Researcher: The target is nucleoid-associated protein KDA58_15590 from a Planctomycetaceae bacterium, possibly one domain of it.

Target sequence: MFQGLAQMAKLLSNPQEIQNQAQQMKSRLADMRLPGDAAEGRVQVEASGDHRILSISIDEQLLQEGPEIVQGHVLSACNAALERARSAAAQELSQLTSGLGLPGLDKFLG

Starting binder, 87 residues: SAAEEMMEAIVEFIEKADEAKEALRGASKEALKRRVDEVLEEAKAEARRRLERLKREGEPGAEEAHETALRAFKMIRWLFPLRLELN

The structures and binding outcomes here are computer estimates based on modelled interfaces; none has been measured.

Researcher: The first trial makes four changes: D18N on helix 1, and I76Y, L82T and R83I on helix 3. In the working design, D18 forms a salt bridge with the target's K107 and also touches F108. I76 packs against L102, L105 and F108, and L82 against M25 and K26. R83 packs on L93 and L109, and its side chain hydrogen-bonds to the backbone of L109 and G110. Tighter or looser binding after these changes?

Modeller: Looser, and by a large predicted margin. The model can't place this variant reliably, so there are no new contacts to read. D18N removes the negative charge facing K107, which probably hurts, but the four changes can't be separated. The working design stays as it was.

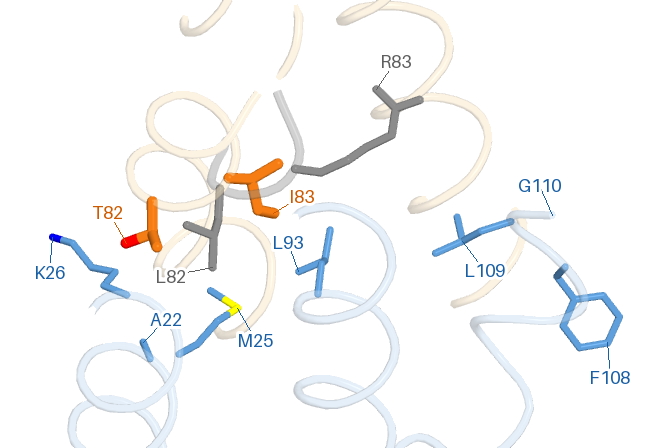
Close-up of R83I and L82T near the target's M25, K26, L93 and L109, with the old side chains gray, the new ones orange and the target's residues blue. In every panel, a dashed line is a polar contact in that particular model; some don't hold up in repeat predictions, and the text doesn't count them.

Researcher: Next come I14A on helix 1 and F80I, L82S and E85N on helix 3. I14 packs on the target's L102, G104 and L105; F80 on F108 and L109; L82 on M25 and K26. E85 has a salt bridge with K26. Would ordering this set give me a better binder than I have now?

Modeller: No, a much worse binder is predicted. Again there is no dependable pose. I14A and L82S both shrink greasy side chains that cover the target, a likely cost, though the blame is shared among four changes. None is kept.

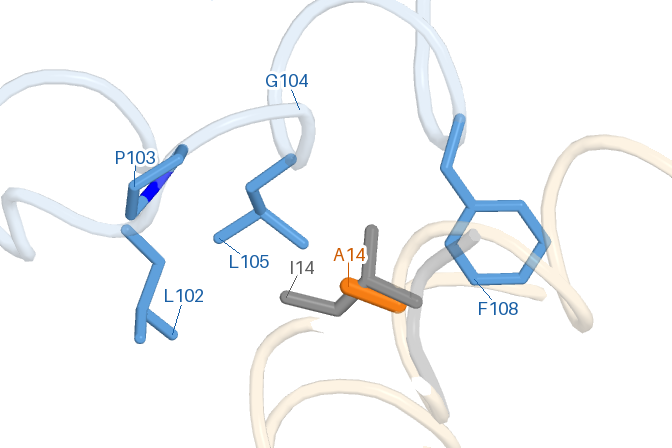
Close-up of I14A, laid onto the earlier design's pose, near the target's L102, G104 and L105.

Researcher: Now a pair: A3R, near the start of helix 1, and L82A on helix 3. A3 packs on the target's L5, and L82 on M25 and K26. If you tried both in the binder, what outcome for binding would you anticipate?

Modeller: A decline, plain rather than large in the predictions. The variant's pose is too uncertain to show what R3 or A82 touches. Arginine brings a charge to a spot beside a leucine, which may be unwelcome, but L82A could equally be responsible. The working design is unchanged.

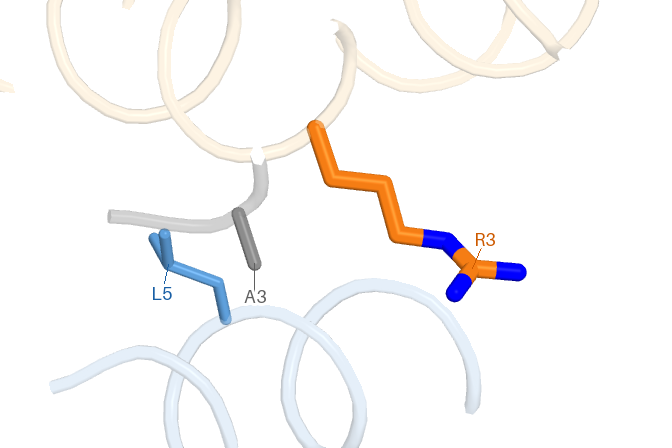
Close-up of A3R near the target's L5.

Researcher: The next trial pairs I10V on helix 1 with L79A on helix 3. I10 makes only slight contact with the target's L5, M8 and L102, while L79 packs on L109. Tighter or looser?

Modeller: Much looser, by prediction, and with no trustworthy pose. I10V trims a little from a side chain that was hardly engaged; L79A removes most of a leucine. The second looks the likelier culprit, but that is an inference, since neither was tried alone. Both are dropped.

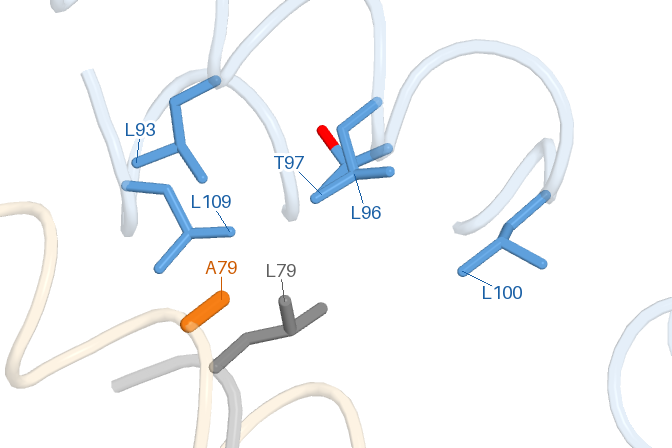
Close-up of L79A near the target's L93, L96, L100 and L109.

Researcher: Three changes on helix 3: R71E, M75L and I76N. R71 packs on the target's L12, M75 on L12 and L100, and I76 on L102, L105 and F108. Would ordering them give me a better binder?

Modeller: No, a far worse one is expected. The model has no settled placement for the new residues. I76N puts a polar amide where an aliphatic side chain had faced three hydrophobic residues, a plausible reason, though the changes came together. The working design stands.

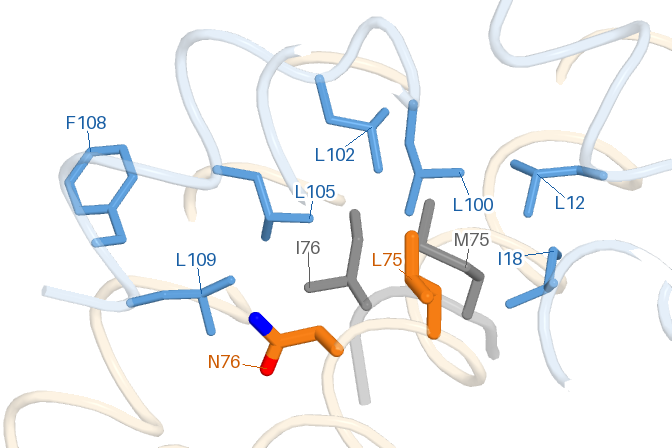
Close-up of M75L and I76N near the target's L12, L100, L102, L105 and F108.

Researcher: This trial has A3L on helix 1, with M75P and L82Y on helix 3. A3 touches the target's L5, M75 packs on L12 and L100, and L82 on M25 and K26. What outcome would you anticipate?

Modeller: A large predicted decline, again without a reliable pose. Proline tends to disrupt a helix, and M75P sits within the helix that carries much of the interface. That is the likeliest reason, but A3L and L82Y can't be cleared. Nothing carries forward.

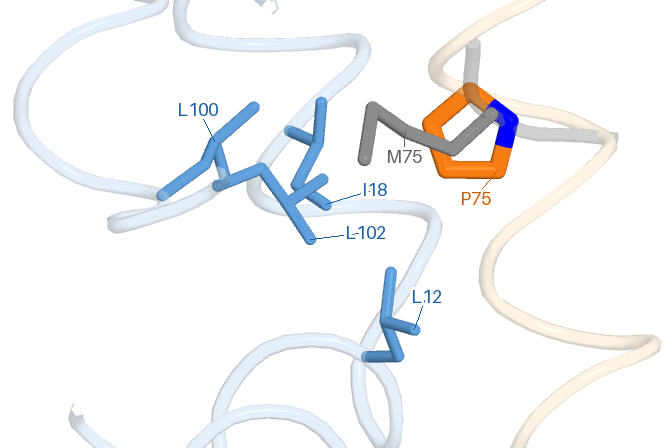
Close-up of M75P, laid onto the earlier design's pose, near the target's L12, L100 and L102.

Researcher: Now A72I and W78I, both on helix 3. A72 only grazes the target's M8 and L12, while W78 packs on Q19 and A22. Tighter or looser binding?

Modeller: Neither, really; the prediction is about level. This time the pose is clear. I72 packs on M8, L12 and L102, while I78 touches I18 and Q19 but leaves A22. The binder's I76 also loses L102. Larger aliphatic contact at 72 may be offset by these losses. The working design is kept without them.

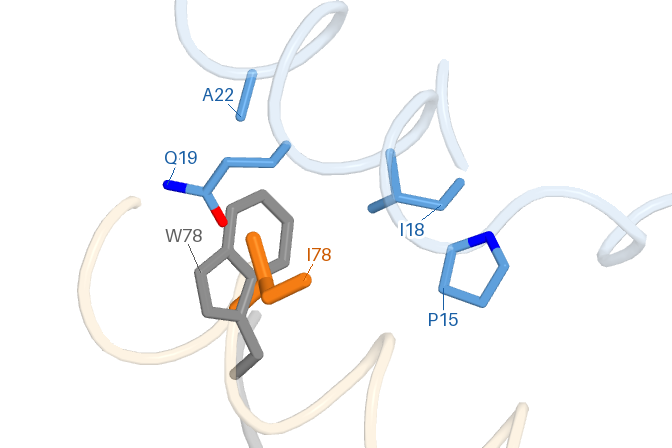
Close-up of W78I near the target's I18, Q19 and A22.

Researcher: Next, R83W on helix 3 and N87Q in the tail after it. R83 packs on the target's L93 and L109, with side-chain hydrogen bonds to the backbone of L109 and G110. N87 is barely in contact with G110. Would this give me a better binder than I have now?

Modeller: Yes, a better binder is predicted. W83 still packs on L93 and L109 and keeps a side-chain hydrogen bond to the backbone of G110. Q87 lightly touches H51 instead. Elsewhere, T68 gains M8 as M7 loses it. Tryptophan's broad aromatic surface probably suits the two leucines, though N87Q came along with it. Both changes join the working design.

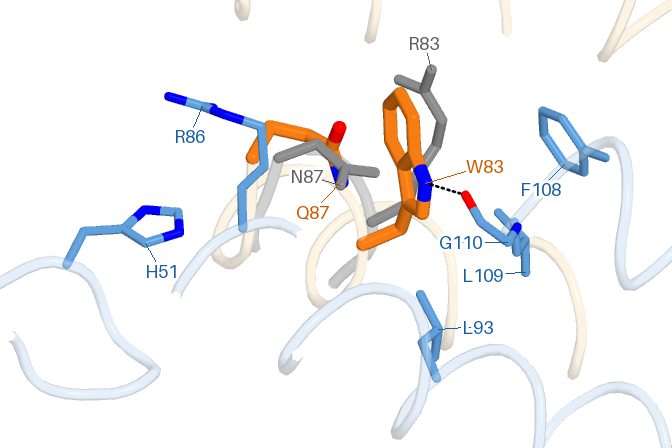
Close-up of R83W and N87Q near the target's H51, L93, L109 and G110.

Researcher: With W83 and Q87 in place, the trial is T68V and R71K on helix 3. T68 packs on the target's L5, M8 and A9, and R71 on L12. What would you anticipate?

Modeller: Essentially no change in predicted binding. V68 packs on M8 and L12, giving up L5 and A9, while K71 has no lasting contact. Valine is about threonine's size, so a modest effect is unsurprising. Neither change is adopted.

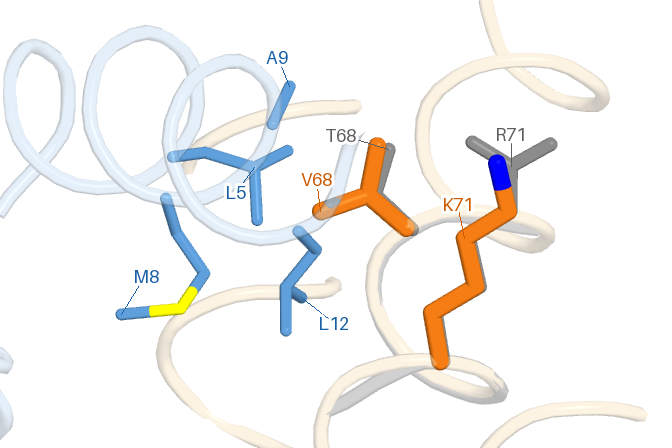
Close-up of T68V and R71K near the target's L5, M8, A9 and L12.

Researcher: A3R returns, now with L79S on helix 3. A3 packs on the target's L5 and L79 on L109. Tighter or looser?

Modeller: Looser, with a large predicted drop and no firm pose. L79S swaps a greasy side chain for a small polar one beside a leucine, a likely loss. A3R shares the suspicion. The working design doesn't move.

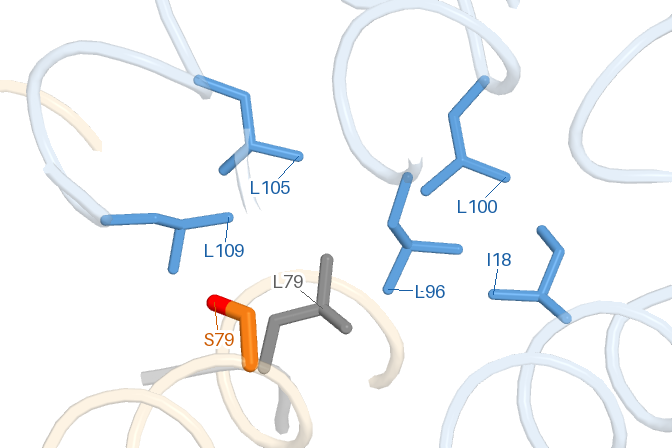
Close-up of L79S near the target's L96, L100, L105 and L109.

Researcher: T68V again, this time with M75L and P81L, all on helix 3. T68 packs on the target's L5, M8 and A9; M75 on L12, I18 and L100. P81 has no steady contact. Would ordering these three give me a better binder?

Modeller: Yes, a better one, by prediction. V68 keeps L5, M8 and A9; L75 keeps L12 and I18 but gives up L100; L81 still touches nothing steadily. L82 gains M25, and W83's side chain gains a hydrogen bond to the backbone of L109. Against that, I10 loses L102, I76 loses L105 and L79 loses L109. The contacts don't clearly explain the gain. Leucine suits a helix better than proline, so P81L may help from outside the interface. All three are carried forward.

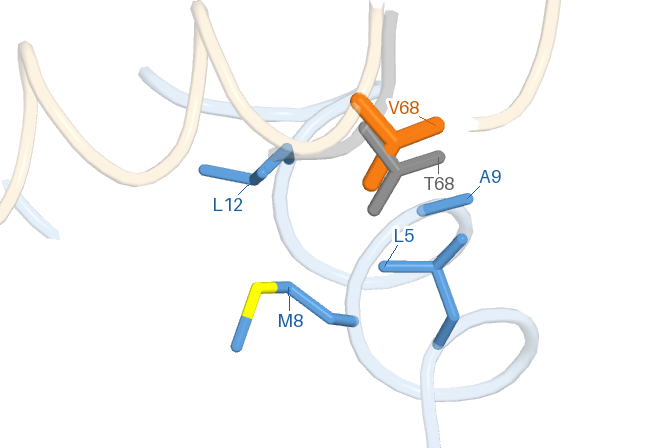
Close-up of T68V near the target's L5, M8, A9 and L12.

Researcher: Now R71G and F80K on helix 3. R71 makes slight contact with the target's L12, and F80 packs on F108 and L109. What outcome for binding would you anticipate?

Modeller: Essentially no change is predicted. G71 still grazes L12. K80 stays against F108 and L109, and its side chain hydrogen-bonds to their backbone. That polar contact may make up for the lost aromatic ring. Around them, I10 gains L102, V36 gains F108 and I76 gains L105, while I14 loses F108. The working design keeps R71 and F80.

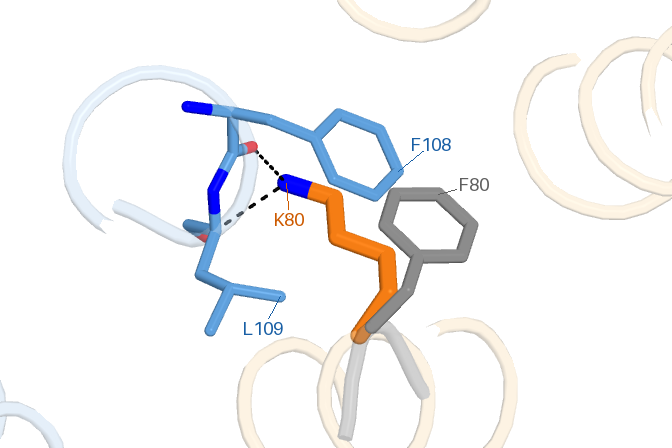
Close-up of F80K near the target's F108 and L109.

Researcher: Two more on helix 3: I76L and W78Y. I76 packs on the target's L102, and W78 on Q19 and A22. Tighter or looser?

Modeller: Neither, really, in the predictions. L76 moves its contact from L102 to L105, Y78 keeps A22 but not Q19, and L79 gains L96. Leucine is as greasy as isoleucine, which may be why the swap at 76 is tolerated. Neither change is adopted.

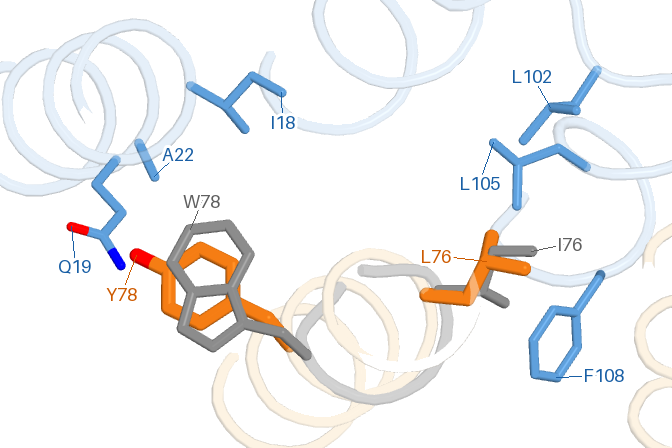
Close-up of W78Y and I76L near the target's Q19, A22, L102 and L105.

Researcher: Four changes spread over three helices: V11E on helix 1, V36D on helix 2, and R71K and W78F on helix 3. V11 packs on the target's P103, V36 has no steady contact, R71 brushes L12, and W78 packs on Q19 and A22. Would this give me a better binder than I have now?

Modeller: Yes, a better binder is predicted. E11 now only skims P103, D36 lightly touches F108, K71 packs on L12, and F78 holds A22 without Q19. M7 loses G4, and W83 loses its hydrogen bond to the backbone of L109. On balance contacts are not richer, so they don't explain the improvement, and no single change can claim it. All four enter the working design.

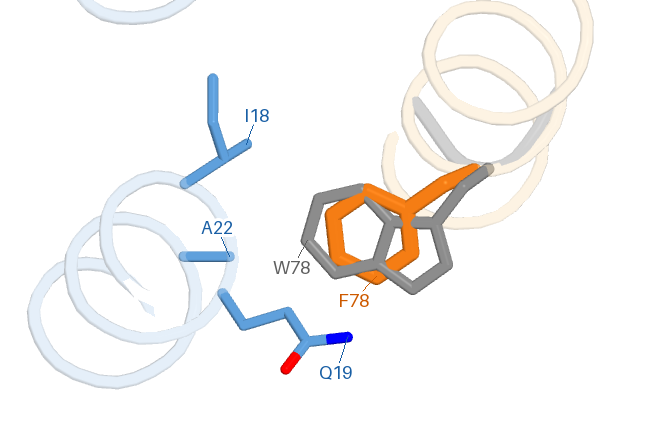
Close-up of W78F near the target's I18, Q19 and A22.

Researcher: From there, K21I on helix 1, K71N on helix 3 and Q87G in the tail. K21 packs on the target's F108, and its side chain hydrogen-bonds to that residue's backbone. K71 packs on L12, and Q87 barely meets H51. What would you anticipate?

Modeller: A large decline, by prediction, though the pose is clear. I21 still packs on F108, but isoleucine's side chain can't hydrogen-bond, and that loss is the likeliest reason. N71 keeps L12 and G87 still grazes H51. L75 gains L100, and L86 gains a backbone hydrogen bond to H51; A72 loses M8 and L82 loses L93. With three changes at once, the reason stays tentative. None is retained.

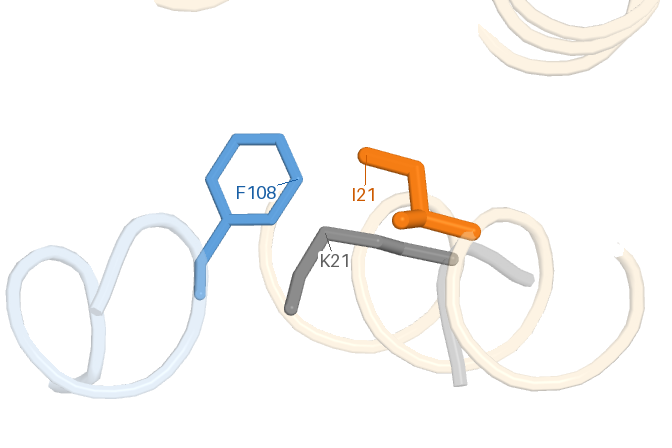
Close-up of K21I near the target's F108.

Researcher: The next set is M7L on helix 1, with L75F and L82D on helix 3. M7 packs on the target's F2 and L5, L75 on L12 and I18, and L82 on M25, K26 and L93. Tighter or looser?

Modeller: Much looser, by prediction. L7 loses F2 and L5 and only skims M8. F75 keeps L12 and I18 and adds L100. D82 forms a salt bridge with K26, but E85 loses the one it had, so the swap brings no extra charge pairing while giving up leucine's packing. That probably hurts, though M7L may too. I10 gains M8, L79 gains L96, and L86 gains a backbone hydrogen bond to H51. The working design remains.

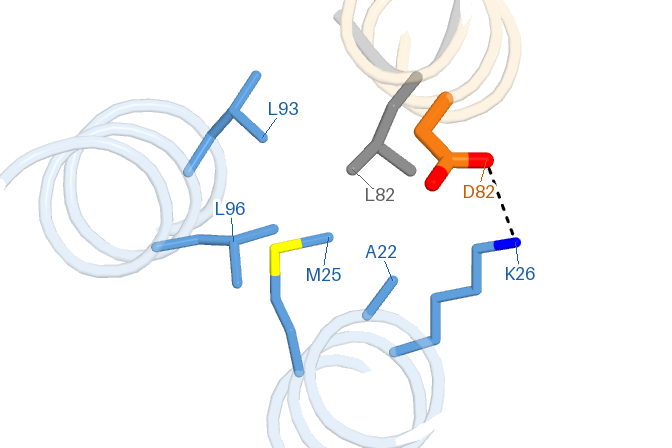
Close-up of L82D near the target's M25, K26 and L93.

Researcher: And M6R and I14V on helix 1, with F80H on helix 3? M6 packs on the target's L5, I14 on L102, G104 and F108, and F80 on F108 and L109. Would ordering these give me a better binder?

Modeller: No, a far worse binder is predicted, with no reliable pose. M6R places a charge against a leucine, a plausible cost, but the other two changes may contribute. All three are rejected.

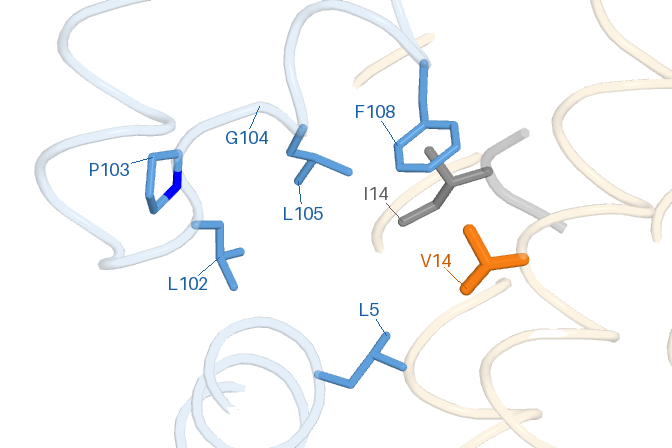
Close-up of I14V near the target's L102, G104 and F108.

Researcher: So which design is the best overall?

Modeller: The one carrying R83W, N87Q, T68V, M75L, P81L, V11E, V36D, R71K and W78F. It is predicted to bind far better than the start.

Best design: SAAEEMMEAIEEFIEKADEAKEALRGASKEALKRRDDEVLEEAKAEARRRLERLKREGEPGAEEAHEVALKAFKLIRFLFLLWLELQ

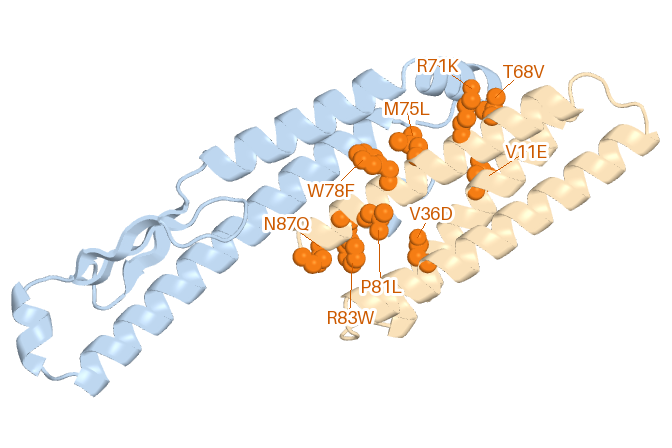
The whole final complex, with the target pale blue, the binder pale orange and the side chains that differ from the start shown as orange spheres.

Researcher: What does this target want from a binder?

Modeller: The predictions favor two helices, 1 and 3, presenting mostly greasy side chains with a few well-placed polar ones.

On helix 3, keep leucine at 82, against the target's M25, K26 and L93: threonine, serine, alanine, tyrosine and aspartate all appear in losing sets, though never alone. Keep leucine at 79 too, since alanine and serine both accompany large losses. Position 76 wants an aliphatic residue; leucine is tolerated, while asparagine and tyrosine sit in poor sets. Tryptophan at 83 looks good against L93 and L109. Leucine works at 75, but avoid proline there.

On helix 1, keep isoleucine at 14 and methionine at 6 and 7, and keep position 3 small; arginine and leucine there appear only in losing sets.

For polar contacts, keep D18 facing K107, E85 facing K26, and K21 reaching the backbone of F108. Losing any of them coincides with a large predicted decline.

Positions 71 and 78 are more forgiving. At 80, phenylalanine is the safe choice and lysine looks tolerable. Most of these lessons come from combined changes, so they are leads to test one at a time.